Design review of an antibody Fv against Replication factor A protein 3

The target was Replication factor A protein 3 from Agaricomycetidae, possibly a single domain of it: MVEISSPRVNSARLAAFVGRTVRVPCKVLKFQGSSAIVEACDGGNIEVRLSPSNELTATYVEIIGQVLGDATIKFLGAVSLDSDKELDMKLVNDVVELTFDPRFKKMFPQ

The starting binder was an antibody Fv: VH: QVQLQQSGAELVKPGASVKLSCKASGYTFTKYLIQWVKQRPGQGLEWIGEIFPGSGVTNYNQKFKGKATLTVDTSSSTAYMQLSSLTSEDSAVYYCANDQYNTSYWGQGTTLTVSS VL: DVVMTQTPLSLPVSLGDQASISCRSSQSTDHPVFNVSVHWYLQKPGQSPKLLIYKISNRASGVPDRFSGSGSGTDFTLKISRVEAEDLGVYFCSQTFGLSVTFGGGTKLEIK

The site lay mainly on the target's strands, taking in Arg49, Ile64, Gln66, Leu68 and the run from Lys74 to Val79, with Ser34 and Pro52 in nearby loops. Numbering is sequential along each chain and follows no antibody scheme. All structures and binding effects described here were computed, and none was measured. Each variant was built on and compared with the template, meaning the best design up to that point.

The predicted consequence of light-chain Gly98His was greatly weakened binding. This CDR-L3 glycine had only grazed target Leu76, and with histidine the complex could not be modelled reliably. A rigid, polar ring may have suited the hydrophobic surroundings poorly, although so faint a starting contact explained little.

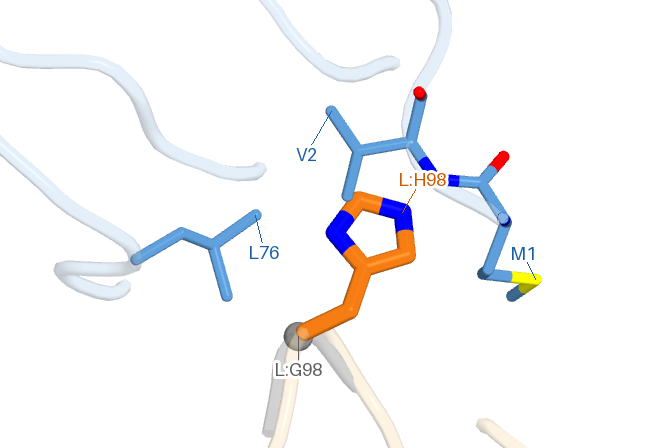
Light-chain Gly98His is overlaid on the template's pose near target Met1, Val2 and Leu76, with the old side chain gray, the new one orange and target residues blue. The close-ups each come from a single predicted structure, whose polar contacts are dashed; the text goes by what most predictions agree on, which may be fewer bonds.

Against the template, heavy-chain Val57Phe was predicted to lose heavily on binding. The CDR-H2 valine had rested against target Gly19 and Leu68, whereas the variant had no dependable binding mode. Phenylalanine is also hydrophobic, so the likely difficulty was fitting a large ring where a compact side chain had sat.

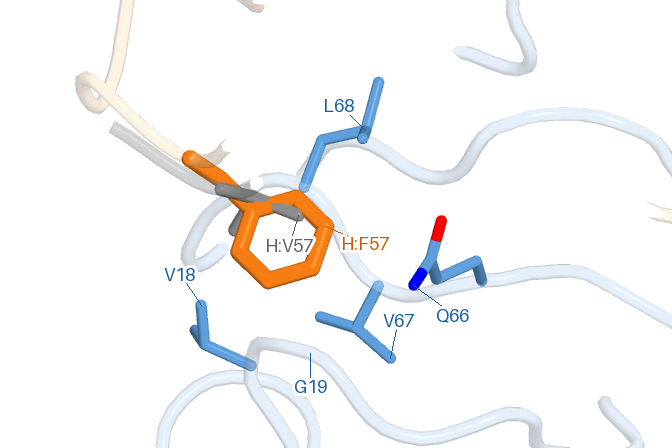
Heavy-chain Val57Phe is shown with target Gly19, Gln66 and Leu68.

The variant combining heavy-chain Phe52Pro with light-chain Val33Pro lost much of its predicted affinity. Heavy-chain Phe52 had lain against target Leu68, while light-chain Val33 had touched target Val79 and formed a backbone hydrogen bond with target Ala78. No trustworthy complex emerged. Proline restricts a loop and lacks the backbone NH needed to donate a hydrogen bond, so either mutation could have been responsible.

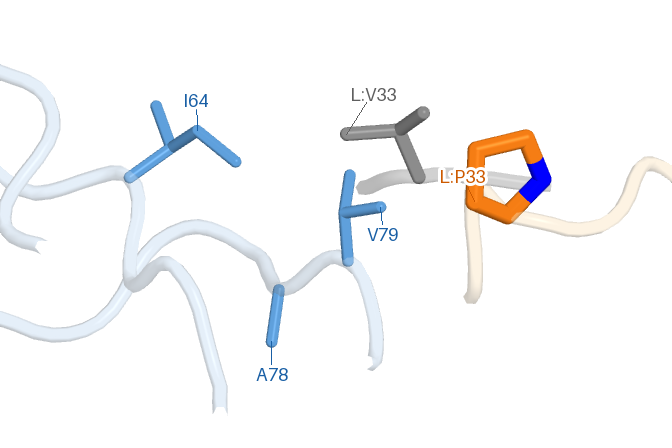
Light-chain Val33Pro is overlaid on the template's pose beside target Ile64, Ala78 and Val79.

Modelled binding after light-chain Asn35Gly remained comparable, and the template was kept. Glycine gave up this CDR-L1 residue's contact with target Phe75 but retained its backbone hydrogen bond to target Leu76. Elsewhere, heavy-chain Tyr101 lost a backbone hydrogen bond to target Ser34. The result suggested that the main chain mattered more than the side chain at light-chain position 35.

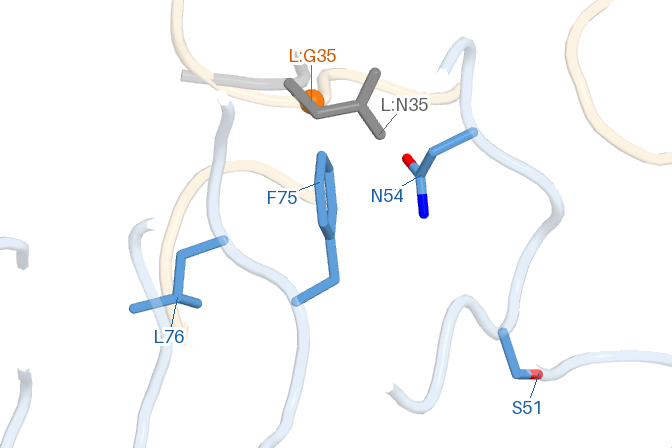
Light-chain Asn35Gly is shown with target Asn54, Phe75 and Leu76.

Taken as a whole, the variant pairing heavy-chain Tyr101Ile with light-chain Asn35Phe might well bind as tightly as the template, according to the prediction. The isoleucine in CDR-H3 kept the backbone hydrogen bond to target Ser34 and exchanged contact with target Gly33 for Ser34 and Leu50. The phenylalanine preserved the interactions with target Phe75 and Leu76 and also reached Ser53 and Asn54. The added surface brought no evident net benefit, and neither mutation was retained.

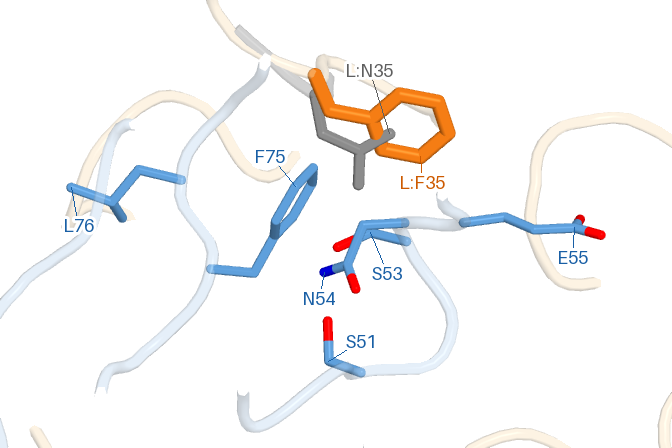
Light-chain Asn35Phe is shown with target Ser53, Asn54, Phe75 and Leu76.

Light-chain Asn35Ser/Gly98Leu strengthened predicted binding, and this variant became the template. Serine kept the Phe75 contact and the backbone bond to Leu76 on the target, and added a hydrogen bond to target Glu55. Leucine, like the glycine before it, only brushed target Leu76. Heavy-chain Tyr101 lost its bond to target Ser34, and light-chain Tyr54 lost touch with target Pro52. The new hydrogen bond may have helped, but neither mutation was tested separately. That leucine was accommodated at light-chain position 98 also argued against size alone as the problem with histidine.

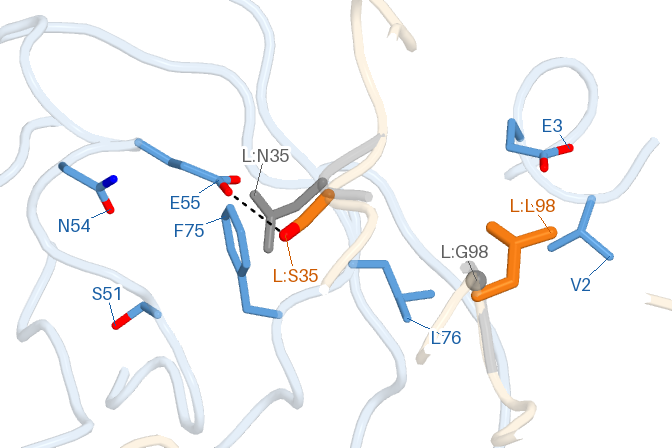
Light-chain Asn35Ser/Gly98Leu is shown with target Val2, Glu55, Phe75 and Leu76.

Compared with this new template, heavy-chain Glu50Gln was expected to lose badly on binding. The CDR-H2 glutamate had formed a salt bridge with target Lys74, and without it the Fv could not be placed on the target with any certainty. Glutamine has nearly the same shape and can still form hydrogen bonds, which pointed to the negative charge as the important feature.

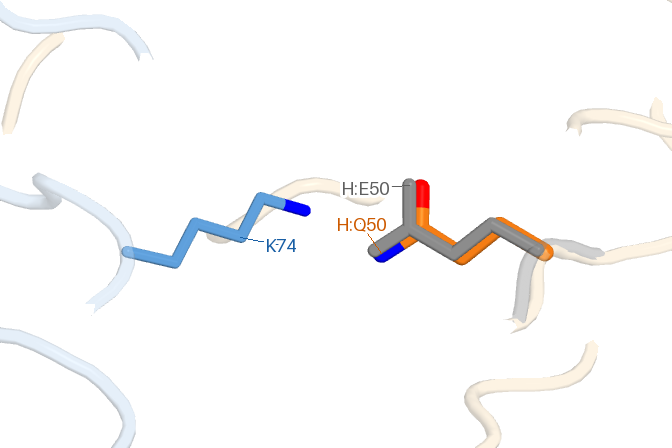
Heavy-chain Glu50Gln is overlaid on the template's pose next to target Lys74.

The heavy-chain Glu50Pro variant suffered a large loss of computed affinity. It too removed the salt bridge to target Lys74 and yielded no reliable complex. Proline may also have strained the backbone, but the missing charge was what both replacements had in common.

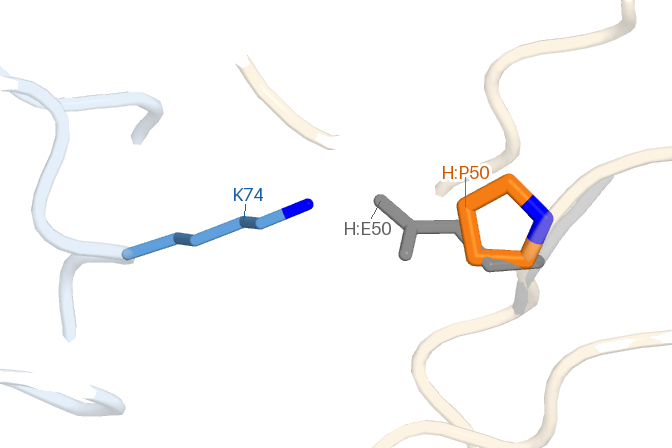
Heavy-chain Glu50Pro is overlaid on the template's pose next to target Lys74.

After heavy-chain Asp99Ser together with light-chain Leu99Met, predicted binding deteriorated sharply. The CDR-H3 aspartate had made no consistent target contact in the template, while the CDR-L3 leucine had nestled against target Gln66 and Leu76. The variant's binding mode was left unresolved. Flexible methionine may have fitted less snugly than branched leucine, or the aspartate may have supported its own loop, and the two possibilities could not be separated.

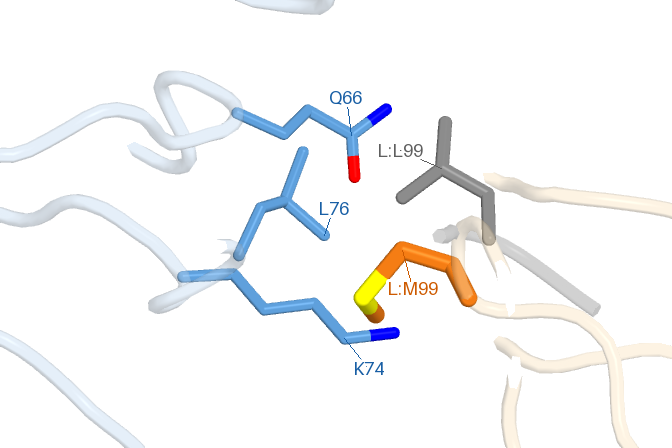
Light-chain Leu99Met is overlaid on the template's pose among target Gln66, Lys74 and Leu76.

In combination, heavy-chain Ser55Phe and light-chain Phe34Leu gave a variant predicted to bind far less tightly than the template. The serine had hydrogen-bonded to the backbone of target Leu68, and the original phenylalanine had covered target Ile64 and Leu76. No convincing complex was obtained. One mutation replaced a small hydroxyl side chain with a bulky ring and the other shrank a hydrophobic contact residue, so either or both could have done the damage.

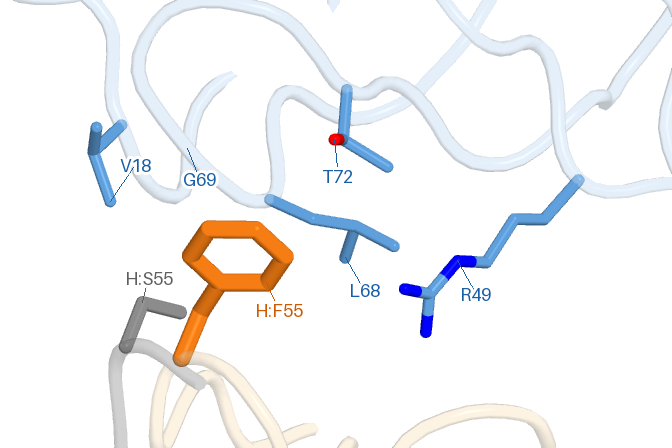
Heavy-chain Ser55Phe is shown with target Leu68, Gly69 and Thr72.

The computed consequence of heavy-chain Asn59Gly was weakened binding. The CDR-H2 asparagine had hydrogen-bonded to target Gln66, whereas glycine made no lasting contact. Light-chain Lys55 picked up a contact with target Ser53, but this apparently did not make up for the lost pairing of amides.

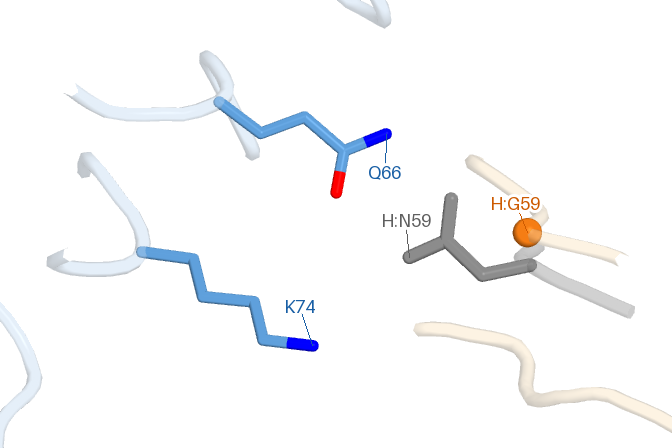
Heavy-chain Asn59Gly is shown with target Gln66 and Lys74.

Against the template, heavy-chain Leu33Glu was predicted to win on binding, and it was carried forward. The CDR-H1 leucine had simply leaned on target Lys74, while glutamate formed salt bridges with both Arg49 and Lys74 of the target. An acid probably suited this basic patch better than a hydrocarbon did, in keeping with the results at heavy-chain Glu50.

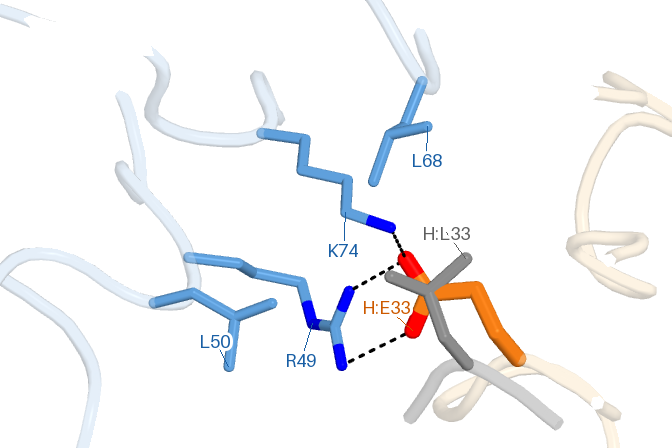
Heavy-chain Leu33Glu is shown with target Arg49 and Lys74.

The heavy-chain Tyr32Arg/Val57Thr variant lost predicted affinity relative to the updated template. Arginine, like tyrosine, made only glancing contact with target Arg49. Threonine kept the valine's contacts with target Gln66 and Leu68 but lost Gly19. New contacts from heavy-chain Glu33 to target Lys74, and from heavy-chain Tyr101 and light-chain Lys55 to target Pro52, did not compensate. A positive charge beside the basic patch and a hydroxyl in a hydrophobic contact were both plausible costs.

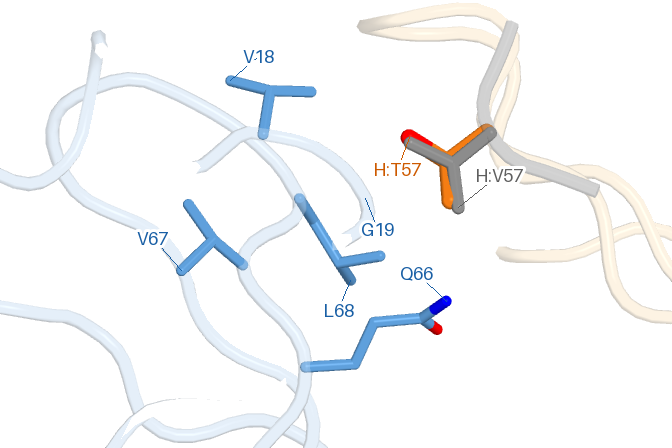
Heavy-chain Val57Thr is shown with target Gly19, Gln66 and Leu68.

Binding after light-chain Val33Ile was computed to remain comparable, so the valine stayed. Isoleucine reproduced both the backbone hydrogen bond with target Ala78 and the contact with target Val79. Its extra carbon found no new partner, and either beta-branched side chain seemed adequate.

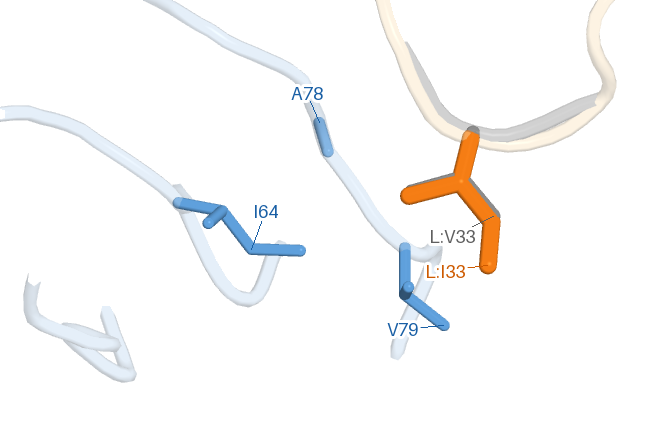
Light-chain Val33Ile is shown with target Ile64, Ala78 and Val79.

Taken together, heavy-chain Tyr32Leu and light-chain Leu99Phe were expected to make binding much weaker than the template's. The new leucine remained at the fringe of target Arg49, as tyrosine had been. The phenylalanine kept contact with target Gln66 and Leu76 but lost Lys74. Elsewhere, light-chain Ser35 gained a hydrogen bond to target Asn54, light-chain Lys55 gained one to the backbone of target Ser53, and light-chain Tyr54 met target Pro52. The ring may have disturbed the fit around Lys74, but the contacts did not account for so large a drop, and the loss of the tyrosine could have contributed.

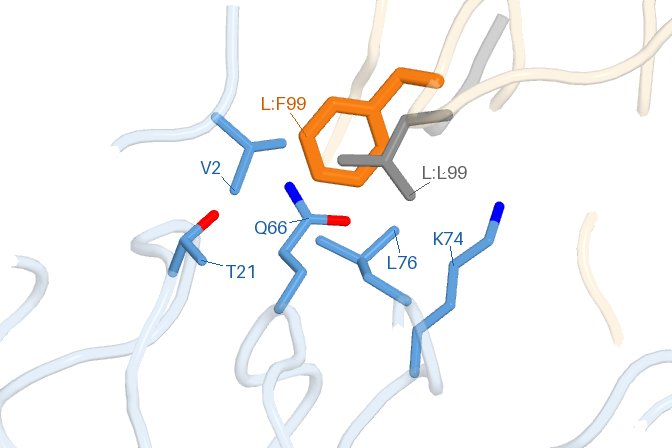
Light-chain Leu99Phe is shown with target Gln66, Lys74 and Leu76.

The best design overall carried heavy-chain Leu33Glu and light-chain Asn35Ser/Gly98Leu. It was predicted to bind far better than the starting Fv, with a confidently modelled interface. Its sequences were: VH: QVQLQQSGAELVKPGASVKLSCKASGYTFTKYEIQWVKQRPGQGLEWIGEIFPGSGVTNYNQKFKGKATLTVDTSSSTAYMQLSSLTSEDSAVYYCANDQYNTSYWGQGTTLTVSS VL: DVVMTQTPLSLPVSLGDQASISCRSSQSTDHPVFSVSVHWYLQKPGQSPKLLIYKISNRASGVPDRFSGSGSGTDFTLKISRVEAEDLGVYFCSQTFLLSVTFGGGTKLEIK

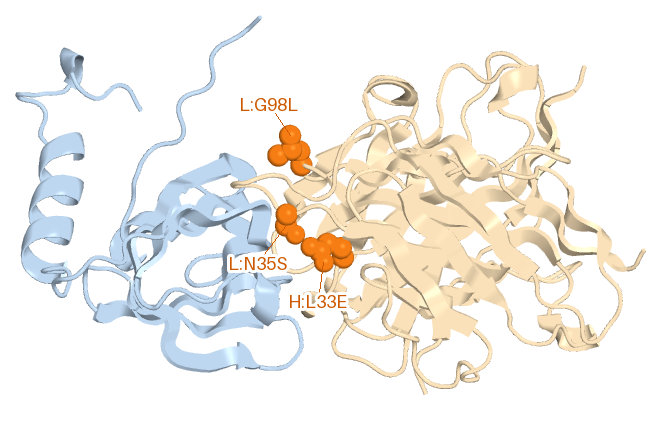
The whole final complex is shown with the target pale blue, the binder pale orange and the side chains that differ from the start as orange spheres.

The predictions most clearly favored negative charge facing target Lys74 and Arg49, supplied by heavy-chain Glu50 and Glu33. Around target Gln66 and Leu68, they favored a hydrogen-bonding side chain at heavy-chain position 59 and a compact hydrophobic one at position 57. Heavy-chain Phe52 and Ser55 and light-chain Phe34 and Leu99 also carried the interface and appeared worth keeping, although each was changed only alongside another mutation.

Along target Leu76 to Val79, the modelled interface relied on CDR-L1 backbone hydrogen bonds, with valine or isoleucine at light-chain position 33. Light-chain position 35 was permissive. Serine there was favored together with Leu98, though its bond to target Glu55 did not persist in the final model. The predictions argued against neutralizing heavy-chain Glu50, stripping the side chain from heavy-chain Asn59, or placing phenylalanine at heavy-chain position 57 or histidine at light-chain position 98. Less decisively, they disfavored prolines in the contact loops and the replacement of heavy-chain Tyr32.